Researcher: How does a nanobody grip a site where exposed aromatic and aliphatic side chains lie beside acidic ones? It has to cover greasy surface without stranding polar groups. The target is an Immunity protein 35 domain-containing protein from Burkholderiaceae, possibly just one domain of it.

Target sequence: MELTAERAKEIAQHAITKAGWDGNDAIVVDEYTQEFDVGWVFYYQSARFLETGEFGFSLVGNAPVFVSRQDGYTAFISYLRPVVESIEAFRACGDANAYQVGKVRLTGWLPGADRVEAIQLVRKFASLSLEGAKQAVDCCLASQNADIDTSDVASAKDLVARLAEIGFLSAVVYRSAVA

Starting nanobody, numbered sequentially along the chain: QVQLQESGGGLVQAGGSLTLSCAVSGLTFSNYIMGWFRQAPGKEREFVAAIDVSSGKLYYTDSVKGRFTISRDNAKNTVFLQMNSLKPEDTAVYYCAAIRFLTSPSGKPLLPEVYWGQGTQVTVSS

A model of the two together, with the target as the first chain:
Amino acid sequence: MELTAERAKEIAQHAITKAGWDGNDAIVVDEYTQEFDVGWVFYYQSARFLETGEFGFSLVGNAPVFVSRQDGYTAFISYLRPVVESIEAFRACGDANAYQVGKVRLTGWLPGADRVEAIQLVRKFASLSLEGAKQAVDCCLASQNADIDTSDVASAKDLVARLAEIGFLSAVVYRSAVA
Amino acid sequence: QVQLQESGGGLVQAGGSLTLSCAVSGLTFSNYIMGWFRQAPGKEREFVAAIDVSSGKLYYTDSVKGRFTISRDNAKNTVFLQMNSLKPEDTAVYYCAAIRFLTSPSGKPLLPEVYWGQGTQVTVSS
């Protein structure tokens, strides 16, 4: 059963309180709550700071809280990247703190997919031999996933976009943030 | 584009001193509170010191009062943290931050807009 925004906020507030921020009077600031199709991101601040404006009470660098709509999965998410990236990580693998790596997974194709161009793109981005690139593309066409290492995340994203233009489905691989 | 570049970290023996610097570009320096935060492994970032660039008002966490001094050079858009009498518990990655509190339509300060540096390691050996 999907959560209401009110129940999700209760879950977030409980997590914030349990985290035990120094001075520990942190409350959700409703004006900044962001809603997405998969859940909510809650922001919070010291109640004393909100009342007084005194910097010494303020929270700075406190991670916002994501609560999923479907089942109440809860995570403090990174403030070091745009929130939409954490939302996309959650959509992709269920871990809102996962991060992309320089690797592309070929996952499928659409009618009219251009095999020859896909091989050329894989060669270019992965620095593979012709044989290696053919093997990766042919594994995908045989309904098996194929992973392709790229030099960085930006190259992985570019490869995904270009493959989509020629009928291949793919995604940048995510790695769990759990240490 | 806003950039904060920390420098000055390193290994030092207990009782020693270090000076951290943070050079800032891409923002109007006087609009910000400039701060230093630190993060030890497995812990959340914690506040160390800050300066309101426009007013000169200073803030320190209790554990560093009397040992650390924050200062700035407005001509160079640079913030400094002088760390004296260092203790092993001061070991952490130190992050520079540029902080501005935005107000709601009701005029209350709400959430900070924060830009962070990449961090510089400070290690204090016993």

Modeller: All the structures and outcomes here come from computation, not measurement. Initially, the binder's Ile33, Phe47, Ala50, Tyr59, Ile99 and Phe101 surround target Phe55, and its Lys57 forms a salt bridge with target Glu54. CDR3 also reaches target Glu31, Tyr32, Tyr43 and Phe49, while the framework meets target Val60 and Tyr79.

Researcher: Each step alters the baseline, the best binder so far. What do A50M and L110G do?

Modeller: They come out ahead in the prediction and become the baseline. In CDR2, Met50 touches target Phe55 as alanine did, though binder Phe47 and Ile99 lose that contact. In CDR3, Leu110 lay against target Glu31 and Tyr32, whereas glycine only grazes the surface. Binder Tyr59 gains a hydrogen bond to target Glu54, which may help, but neither substitution can be credited alone.

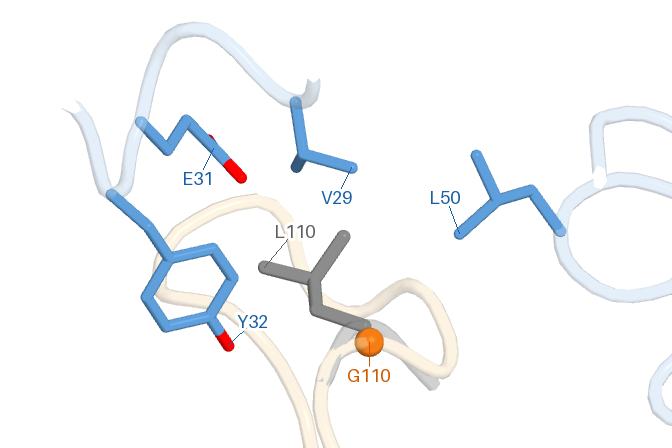
L110G near target Val29, Glu31, Tyr32 and Leu50, with the old side chain gray, the new residue orange and the target blue. Dashes in these pictures mark polar contacts in a single prediction; only those that persist from model to model count as bonds in the text.

Researcher: What about P109Q with G110Y?

Modeller: That pair is predicted to destabilize the complex greatly, and no reliable binding arrangement emerges. Binder Pro109 rested on target Phe49. Replacing a rigid proline and a flexible glycine together may reshape CDR3.

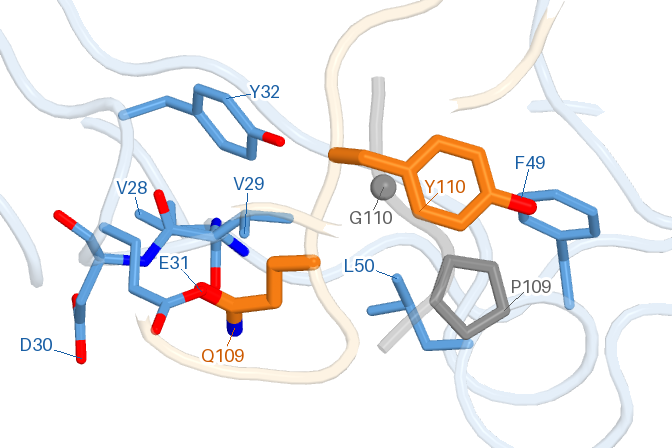
P109Q and G110Y laid onto the earlier pose, near target Glu31, Tyr32, Phe49 and Leu50.

Researcher: And Y59W with F101Y?

Modeller: They fall far behind in the prediction, with the binder's placement uncertain. Both original rings touched target Phe55, and binder Phe101 also reached target Phe49, Ser58 and Val60. Tryptophan adds bulk and removes the hydroxyl at 59, but I cannot separate the two effects.

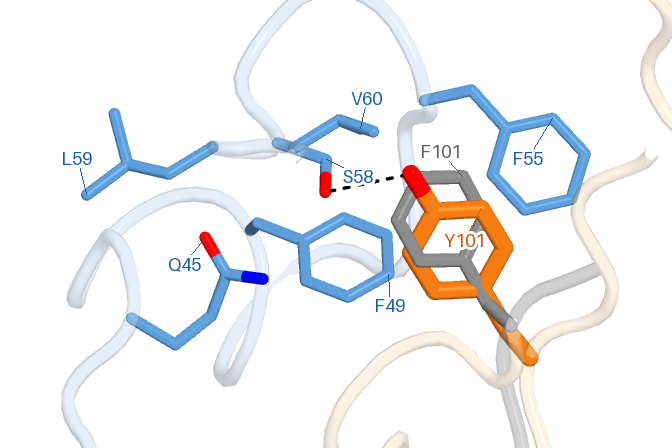
F101Y among target Phe49, Phe55, Ser58 and Val60.

Researcher: How do K57F and Y59N fare?

Modeller: Predicted stability drops sharply, leaving no trustworthy pose. Both CDR2 residues made polar contacts with target Glu54 and touched target Phe55. Phenylalanine cannot form a salt bridge, and asparagine offers little packing surface, so either loss could matter.

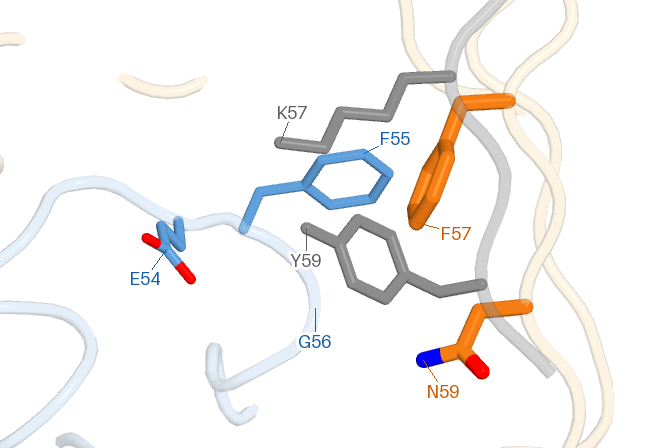
K57F and Y59N beside target Glu54, Phe55 and Gly56.

Researcher: Suppose the substitutions are P109V and G110W.

Modeller: The variant lands far behind in the prediction and cannot be placed with confidence. Again the proline against target Phe49 goes, and a large ring replaces the glycine near target Tyr32 and Leu50. Altered loop shape or crowding is plausible.

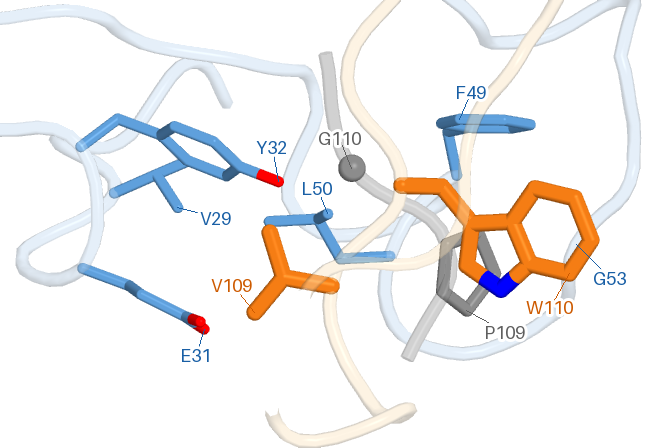
P109V and G110W near target Tyr32, Phe49 and Leu50.

Researcher: What happens with M50A and S104G?

Modeller: These are predicted to stabilize the complex, and both carry forward. With alanine back at 50, binder Phe47 and Ile99 regain target Phe55, suggesting that a small side chain leaves them room. Ser104 in CDR3 hydrogen-bonded to target Glu31 and lay against target Tyr32. Glycine scarcely reaches either, but binder Pro105 now meets that glutamate, perhaps because the loop bends more freely.

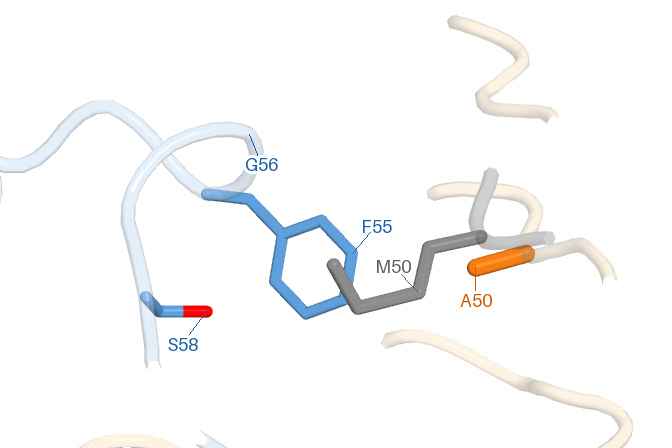
M50A beside target Phe55, Gly56 and Ser58.

Researcher: How about L111F and V114W?

Modeller: The prediction puts them far behind, without a dependable pose. Binder Leu111 nestled against target Tyr32 and Tyr43, while Val114 only brushed target Val60. Larger, rigid rings may not fit these CDR3 positions.

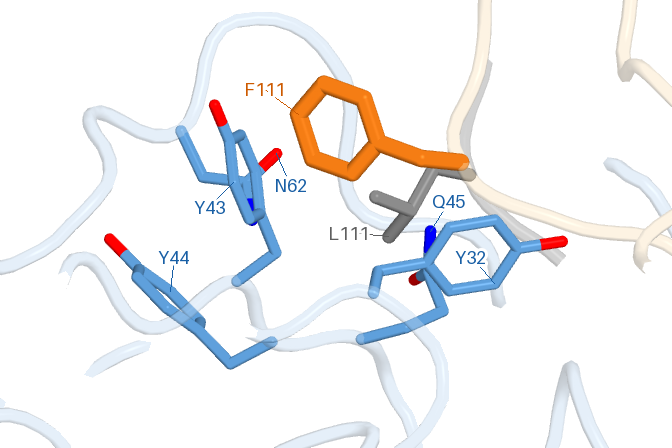
L111F near target Tyr32, Tyr43 and Gln45.

Researcher: And G110L together with L111Y?

Modeller: A large destabilization is predicted. Leu110 reaches target Glu31, Tyr32 and Leu50, which is fuller packing than glycine managed, and Tyr111 keeps the old leucine's contacts with target Tyr32 and Tyr43. The contacts do not explain the loss.

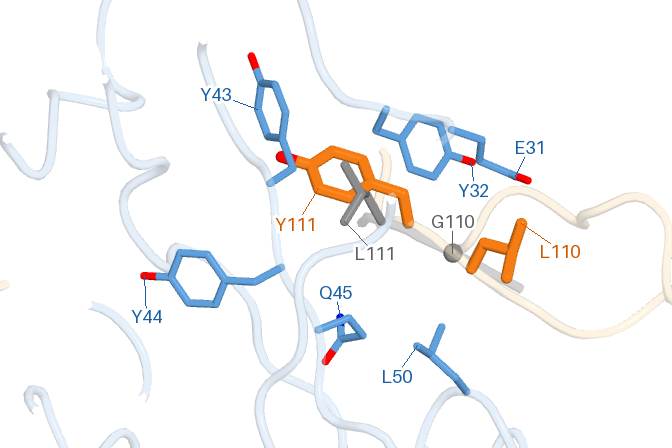
G110L and L111Y near target Glu31, Tyr32, Tyr43 and Leu50.

Researcher: What comes of L102F with V114F?

Modeller: They trail the baseline by a wide margin in the prediction, and the pose is unresolved. Both CDR3 residues were peripheral, Leu102 skimming target Tyr32 and Val114 skimming target Val60. Light contact need not mean there is room for a ring.

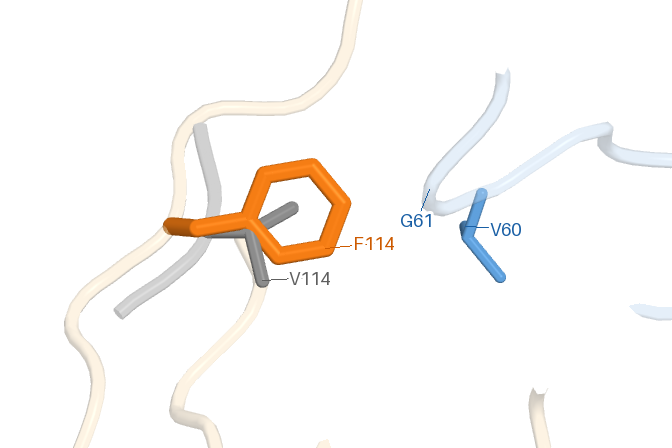
V114F beside target Val60 and Gly61.

Researcher: Where do Y59L and G104L come out?

Modeller: Far behind in the prediction. Binder Leu59 keeps target Phe55 but loses the tyrosine's contact with target Gly56. Leu104 settles against target Tyr32, while binder Pro105 leaves target Glu31. The new packing may come at the expense of the loop's fit.

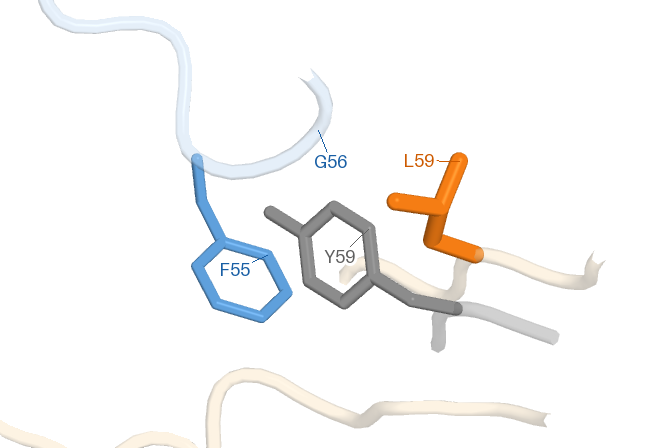
Y59L beside target Phe55 and Gly56.

Researcher: What about Y59F with I99W?

Modeller: Together they are predicted to destabilize the complex severely, with no credible pose. Binder position 59, over target Phe55 and Gly56, loses only a hydroxyl. Ile99 in CDR3 touched target Phe55 and Val60, and a much larger tryptophan could crowd that space.

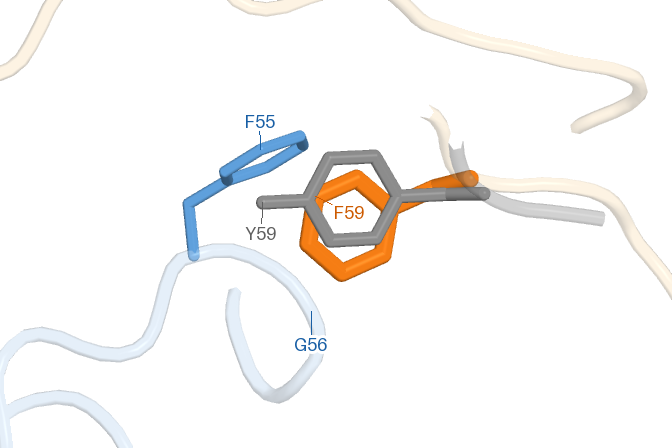
Y59F next to target Phe55 and Gly56.

Researcher: And Y59D with S106A?

Modeller: This pair comes out far behind in the prediction, its placement again unclear. Aspartate replaces the ring covering target Phe55 and Gly56 with a negative charge near target Glu54, probably a poor match. In CDR3, Ser106 made only slight contact with target Glu31.

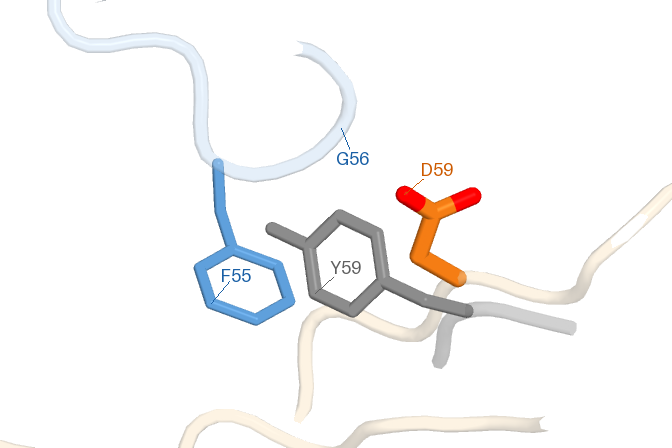
Y59D near target Phe55 and Gly56.

Researcher: What if Y59L accompanies I99W?

Modeller: The predicted complex is much less stable. Here binder Leu59 keeps both target Phe55 and Gly56, but Trp99 retains only target Val60. Binder Phe47 and Phe101 also lose target Phe55, although Lys57 gains it. I infer that the pocket around that ring is distorted.

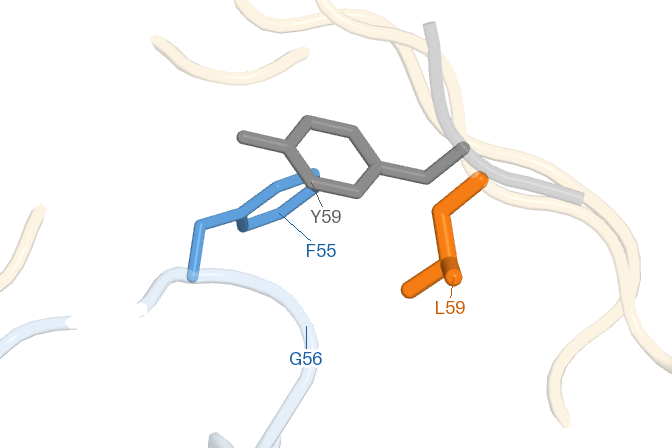
Y59L alongside target Phe55 and Gly56.

Researcher: How do A50V and G110I compare?

Modeller: They rank far behind in the prediction and yield no convincing pose. Valine adds bulk where alanine met target Phe55, and isoleucine replaces the glycine near target Tyr32 and Leu50. Both branch right beside the backbone, which may be awkward here.

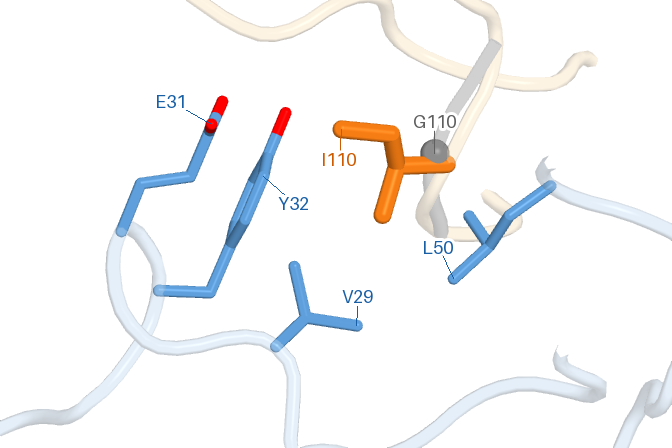
G110I near target Val29, Glu31, Tyr32 and Leu50.

Researcher: What about F101Y, L102P and G110L?

Modeller: They come out ahead in the prediction and form the new baseline. Binder Tyr101 keeps target Phe49, Phe55 and Ser58, gives up Val60, and hydrogen-bonds to that serine. Pro102, like leucine, hardly touches target Tyr32, but may stiffen the loop. Where glycine only grazed, Leu110 lies against target Val29 and Leu50, and its backbone hydrogen-bonds to target Gln45. Binder Pro105 gains target Tyr32, and the Ser106 backbone bonds to target Glu31. F101Y and G110L each appeared in losing pairs, so their company seems to matter.

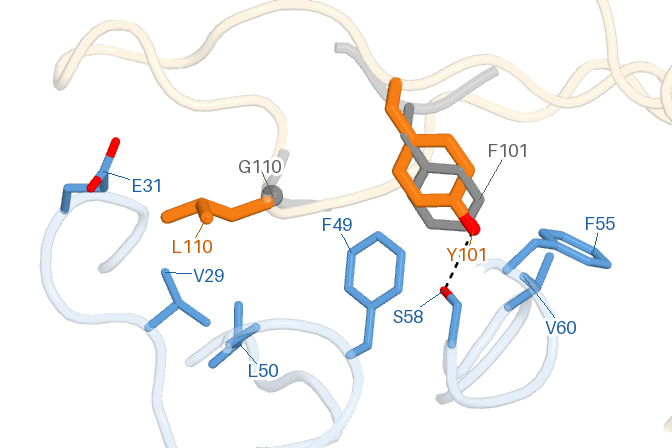
F101Y and G110L among target Val29, Phe49, Leu50, Phe55 and Ser58.

Researcher: Which design is best overall?

Modeller: That last one, which is far ahead of the start in the prediction and has a confidently modelled interface. Its net substitutions are F101Y, L102P and S104G.

Final nanobody: QVQLQESGGGLVQAGGSLTLSCAVSGLTFSNYIMGWFRQAPGKEREFVAAIDVSSGKLYYTDSVKGRFTISRDNAKNTVFLQMNSLKPEDTAVYYCAAIRYPTGPSGKPLLPEVYWGQGTQVTVSS

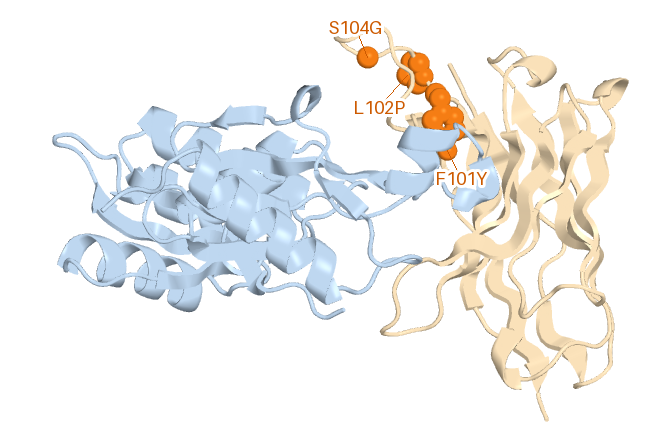
The whole final complex, target pale blue and binder pale orange, with side chains that differ from the start as orange spheres.

Researcher: So what does this target want from a binder?

Modeller: The predictions favor a snug hydrophobic pocket for target Phe55, built from binder Ile33, Phe47, a small Ala50, Ile99 and aromatic rings at 59 and 101. Polar partners complete it: Lys57 for target Glu54 and Tyr101 for target Ser58. Binder Phe37 and Pro112 cover target Val60, and Trp116 covers target Tyr79 and Leu80.

They also favor a CDR3 with Pro102, Gly104 and Pro109, which brings Pro105 and Ser106 to target Glu31, Leu110 to target Val29 and Leu50, and Leu111 to target Tyr32 and Tyr43. They disfavor replacing binder Tyr59 or Pro109, or putting aromatic bulk at 99, 110, 111 or 114. Because substitutions always came in combination, each of these preferences remains an inference.